Student: The target is a bacterial DUF4249 family protein: MKYLVQLSIVMMFLIHGCVKPPEYSDGLLENIPAVINESDYFSLSILGDNYTDNKEWGLLFSTNPANLLLTTVIVKDVNIAASDSNFLYLINDLGDTVFNAIILNDFIFTSLDSLNVIGNPKKVIFDGKKFTGRLEYQMIINN
The starting nanobody is: EVQLVESGGGVVQPGGSLRLSCVASRIISDSNIIAWYRQTPGNQRDWLATIFPRGKTDYADSVKGRFTVSRDNAKNTVYLQMNSLRPEDTALYYCRDNGNNYWGQGTLVTVSS

Here is the predicted structure of the unmutated complex.
Amino acid sequence: MKYLVQLSIVMMFLIHGCVKPPEYSDGLLENIPAVINESDYFSLSILGDNYTDNKEWGLLFSTNPANLLLTTVIVKDVNIAASDSNFLYLINDLGDTVFNAIILNDFIFTSLDSLNVIGNPKKVIFDGKKFTGRLEYQMIINN
Amino acid sequence: EVQLVESGGGVVQPGGSLRLSCVASRIISDSNIIAWYRQTPGNQRDWLATIFPRGKTDYADSVKGRFTVSRDNAKNTVYLQMNSLRPEDTALYYCRDNGNNYWGQGTLVTVSS
Repeated sequence: MKYLVQLSIVMMFLIHGCVKPPEYSDGLLENIPAVINESDYFSLSILGDNYTDNKEWGLLFSTNPANLLLTTVIVKDVNIAASDSNFLYLINDLGDTVFNAIILNDFIFTSLDSLNVIGNPKKVIFDGKKFTGRLEYQMIINN
Repeated sequence: EVQLVESGGGVVQPGGSLRLSCVASRIISDSNIIAWYRQTPGNQRDWLATIFPRGKTDYADSVKGRFTVSRDNAKNTVYLQMNSLRPEDTALYYCRDNGNNYWGQGTLVTVSS
């Protein structure tokens, strides 16, 4: 009953292609990043179980220098060997790395940044090595 | 604190190759983010390539497929291999530690027939 209702709702929102029966945990597939990428909003959600991958996403923000960037990063349930570093980067349109994080333990990070200071966000990079945990990374363009 | 010295610039014909070196005065750890930029007179510096920890690389579209960045931690050196050079690649080339905003002094590359 719950599984069929949940599948129907997901199918209604995912009308663009083939729907494969997924393994779900809190609405996320293990080791398959879930991304929303819009003109004023970016969201990256990863449920990792020994996840090793190198992924990048070009941002689609519509920006001007007066805009503010609200960033939230939540990392939970981390179980990573001390030798296995995991990285998250934000790159601006000038090639600068304007945010970087080394994922070692659980943490929460928020910031509000002026685009005339940090430049225009262009790309997010996740460079993972045996990442086990939950990552939520969100950015909102705010006026 | 890291001091960076670029070398390997010179004069080369169109279609030629050069390898630039960026040597650090102290050990570059695997956590350092090193990038290459170039500048022509009267213009802002243009980003070319970045090498991240564990060897992830990123390139500007204008050089993708022609330039390759690499790192040799044993020599405290980052390289920029430049192939299929064009006259518009003529510039002063800089390396930068993006994490600490340190720049080298630059090495001149001239592509001319």

Tutor: Every structure and binding effect here is computed, not measured.

Student: Numbering sequentially along each chain, what does the binder edit R54Y do?

Tutor: Predicted binding is far weaker. In CDR2, R54 forms a salt bridge with the target's D127, hydrogen-bonds to the backbone of its S85 and D127, and rests against its F87 and K129. The tyrosine design cannot be placed reliably, probably because a neutral ring cannot replace that charged network.

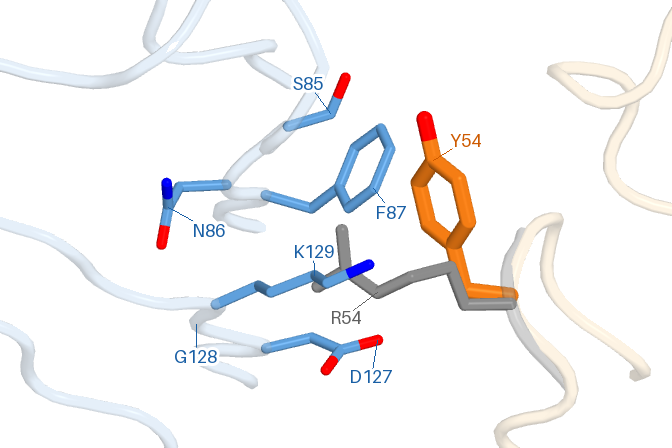
R54Y overlaid on the parent's pose, with the old side chain gray, the new one orange, and target residues including S85, F87 and D127 blue. Only one of the repeated predictions is pictured each time, with dashes for its possible hydrogen bonds; a bond that most other predictions lack is treated as absent in the text.

Student: What about K56R?

Tutor: The modelled interaction gets stronger. This CDR2 position keeps its salt bridge to target E56 and its contact with target I125, and now hydrogen-bonds to target N54. That bond may outweigh sitting near the target's positive K123. K56R joins the parent sequence.

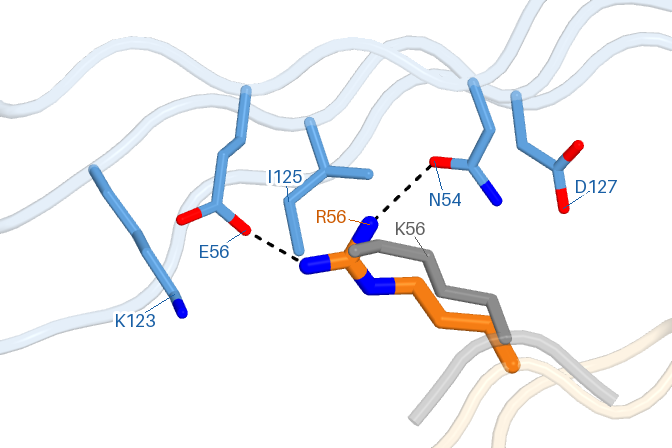
K56R beside target N54, E56, K123 and I125.

Student: And F52L?

Tutor: It comes out far behind in the prediction. The F52 ring in CDR2 lies against target Y89 and I91, whereas the leucine design has no dependable pose. Leucine may be too small to cover this hydrophobic patch.

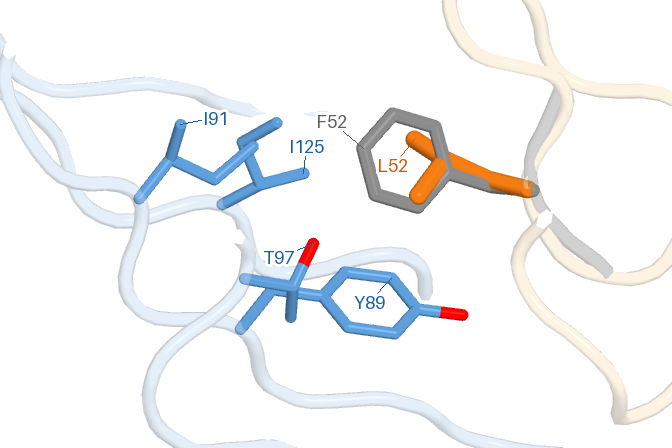
F52L with target Y89, I91 and I125.

Student: How does N98Q fare?

Tutor: Predicted affinity rises. In CDR3, N98 only grazes target G95, D96 and T97. Glutamine hydrogen-bonds to the backbone of G95 and T97 and to the T97 side chain, so its extra length seems to bring the amide within reach. The parent sequence now carries K56R and N98Q.

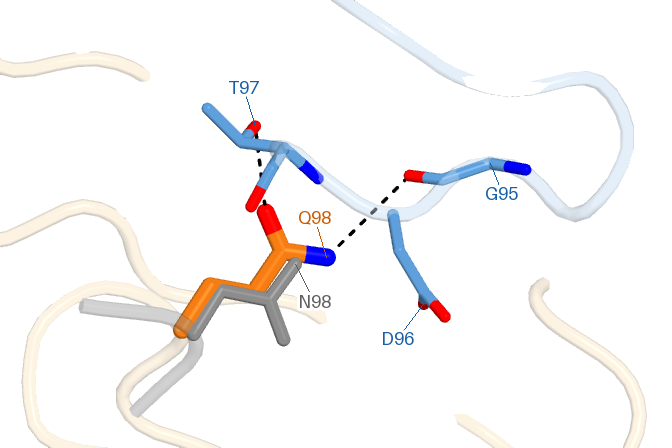
N98Q beside target G95, D96 and T97.

Student: What does F52L do in this parent sequence?

Tutor: It is predicted to impair binding severely. Phenylalanine touches target Y89, I91 and I125, while leucine reaches only Y89. Small gains elsewhere, such as binder W47 meeting target L94, apparently cannot make up for the ring.

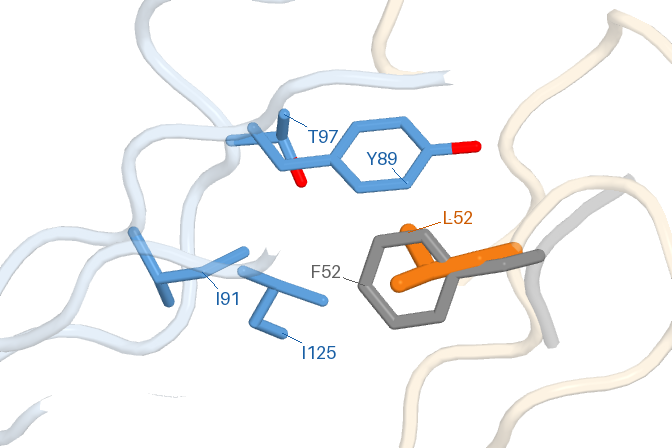
F52L among target Y89, I91, T97 and I125.

Student: What happens with D58I?

Tutor: The modelled interaction gets much weaker. D58 in CDR2 sits near the target's like-charged E56 but forms a salt bridge with its K123. With isoleucine the binder shifts, and this position meets target I74, K76 and R134 instead. The salt bridge may help hold the binder in place.

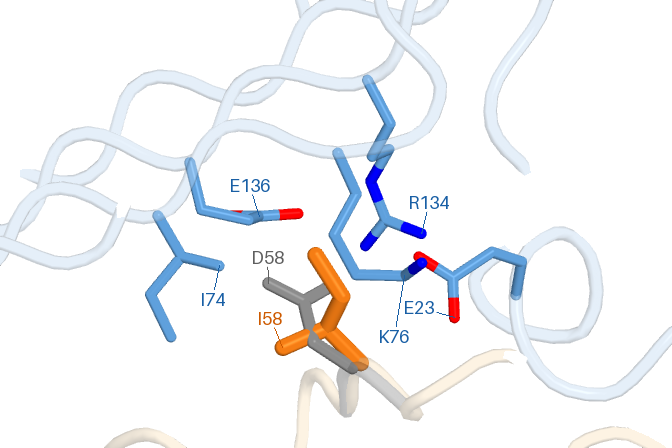
D58I with the designs superimposed, showing target I74, K76 and R134.

Student: And P53G?

Tutor: Predicted affinity falls sharply. P53 in CDR2 sits against target F87, but glycine merely brushes target Y89, and the binder moves. Proline probably supplies both a contact surface and loop stiffness.

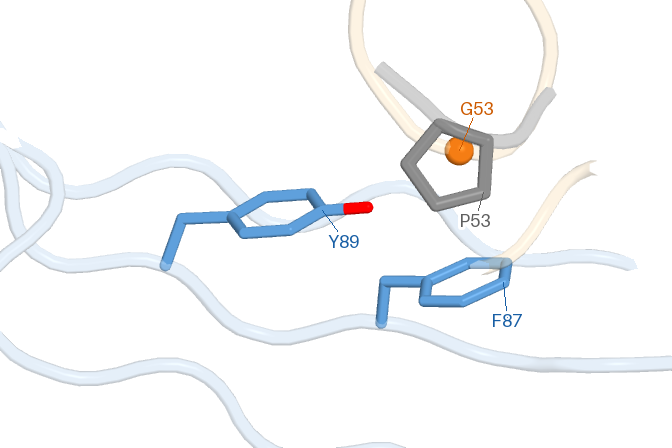
P53G near target F87 and Y89.

Student: What about I33F, T50Q and F52Y together?

Tutor: That design comes out far behind in the prediction. In CDR1, position 33 keeps target Y89 and T97 but loses target N100. In CDR2, position 50 hardly reaches the target either way, and Y52 retains phenylalanine's partners. Binder Q98 also loses its hydrogen bonds, which may matter, but no single edit can be blamed.

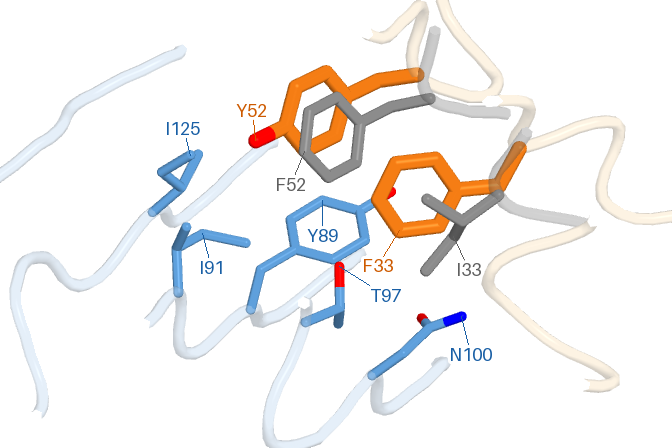
F52Y and I33F with target Y89, I91, T97, N100 and I125.

Student: How about P53G, R56K and Q98E?

Tutor: Predicted binding is much weaker. No reliable pose emerges to compare with the parent's contacts at target F87, N54 and T97. P53G is damaging alone and could be enough, though the other edits may contribute.

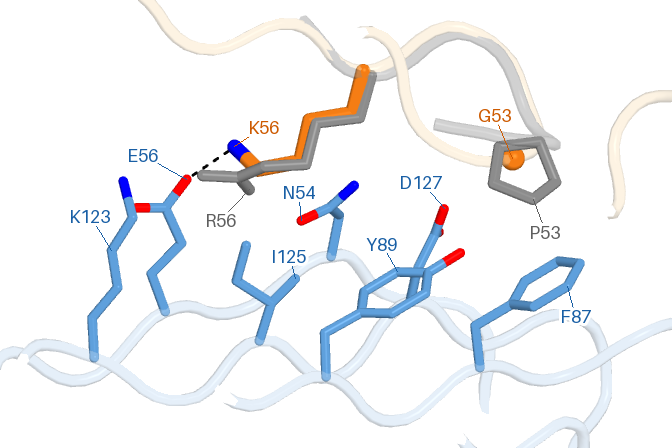
R56K and P53G with target N54, E56, F87 and Y89.

Student: What does I33N do?

Tutor: Predicted affinity falls. Binder I33 touches target Y89, T97 and N100. Asparagine keeps Y89 and hydrogen-bonds to T97 but loses N100, while binder Q98 loses its bond to the T97 backbone. The new polar contact seems a poor trade for isoleucine's fit.

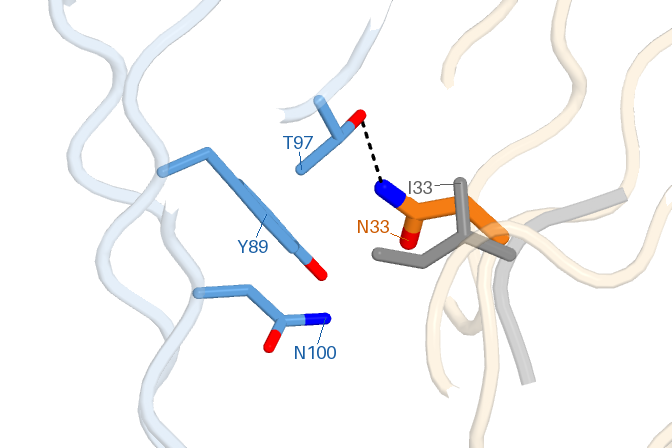
I33N beside target Y89, T97 and N100.

Student: And I33T, P53G and G99F?

Tutor: Together they are predicted to impair binding greatly. They replace the binder's I33 and P53, which both lie against the target, and G99 in CDR3, which skims target N100. Without a trustworthy pose, the contacts cannot apportion the loss.

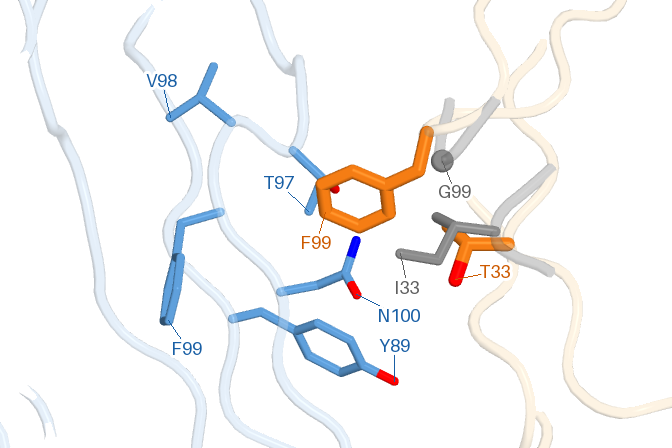
G99F and I33T overlaid on the parent's pose, near target Y89, T97 and N100.

Student: What about P53G, R56I and Q98N?

Tutor: The modelled interaction gets far weaker. Binder G53 loses target F87. Binder I56 touches target N54 and D127 but lacks arginine's hydrogen bond and salt bridge, and binder N98 keeps a hydrogen bond only to the target's T97 backbone. These effects cannot be separated here.

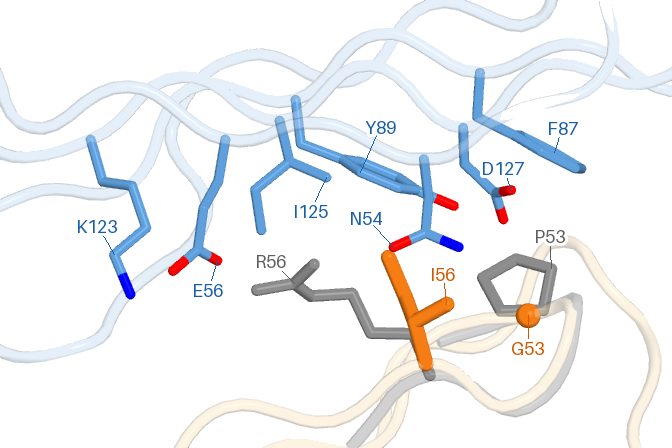
R56I and P53G with target N54, E56, F87 and D127.

Student: How does D58T fare?

Tutor: Predicted affinity falls steeply. Threonine cannot form aspartate's salt bridge with target K123, and the design finds no convincing pose. Since both polar and hydrophobic replacements suffer, the negative charge is probably what counts.

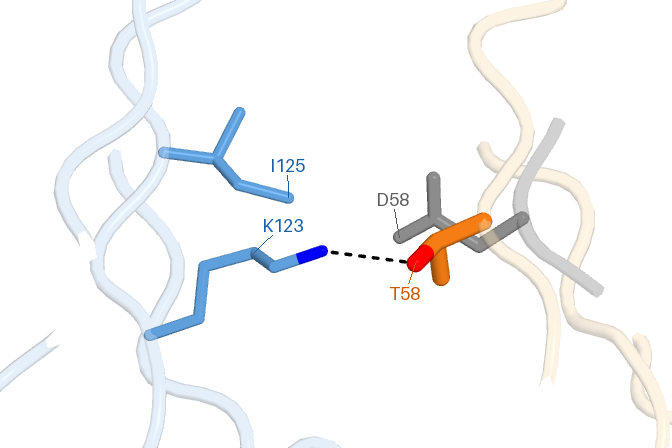
D58T near target K123 and I125.

Student: And P53V?

Tutor: Predicted binding is far weaker. Valine lies against target F87 as proline does, yet the binder shifts position, so that contact does not explain the loss. With glycine and valine both faring poorly, proline's rigid ring probably helps hold CDR2 in a shape that fits the target.

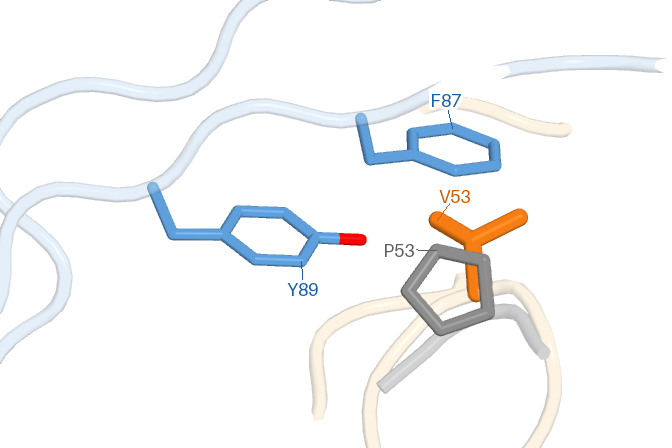
P53V beside target F87 and Y89.

Student: What happens with I34M, R56L and G99T?

Tutor: This design comes out ahead in the prediction, and all three edits are kept. Binder L56 rests against target N54, giving up the hydrogen bond and the salt bridge to target E56, but also removing a positive charge near target K123. Position 34 in CDR1 has no consistent target contact before or after, and binder T99 has none either. The contacts do not readily explain the gain, and no edit can be credited alone.

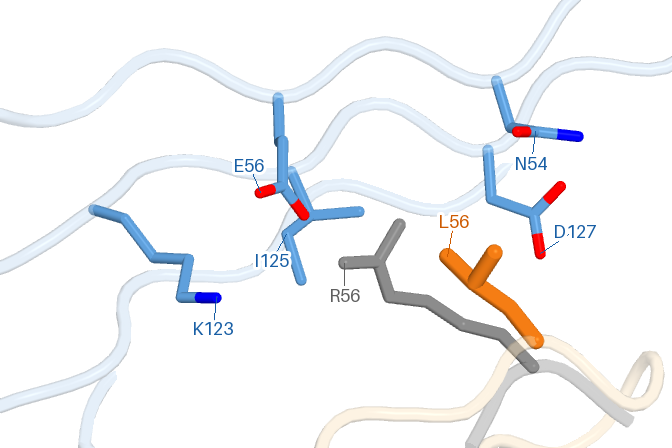
R56L beside target N54, E56, K123 and I125.

Student: Which design is best overall?

Tutor: The one carrying I34M, K56L, N98Q and G99T relative to the start. Its predicted binding is far stronger than the starting nanobody's, and its interface is modelled with confidence: EVQLVESGGGVVQPGGSLRLSCVASRIISDSNIMAWYRQTPGNQRDWLATIFPRGLTDYADSVKGRFTVSRDNAKNTVYLQMNSLRPEDTALYYCRDQTNNYWGQGTLVTVSS

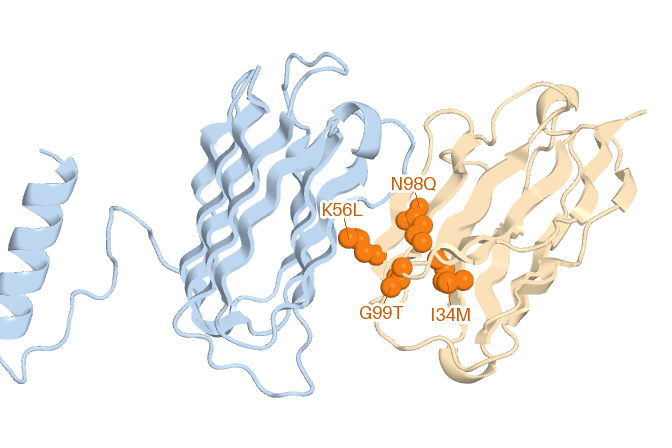
The final complex, with the target pale blue, the binder pale orange, and side chains that differ from the start as orange spheres.

Student: What does this target want from a binder?

Tutor: The predictions favor a closely fitted CDR2: F52's aromatic ring over target Y89, I91 and I125, P53 against target F87, positive R54 paired with target D127, and negative D58 paired with target K123. Binder position 56 seems more permissive, since arginine and leucine each appear in an improved design.

Elsewhere they favor hydrophobic I33 against target Y89, T97 and N100, and glutamine at 98, long enough to hydrogen-bond to the target's G95 and T97. The binder's Y37 and R96 engage target D96, and its W47 covers target G95, though no edit tests them.

The predictions argue against removing the binder's charges at 54 or 58, trading the ring at 52 for leucine, putting asparagine at 33, or replacing the proline at 53.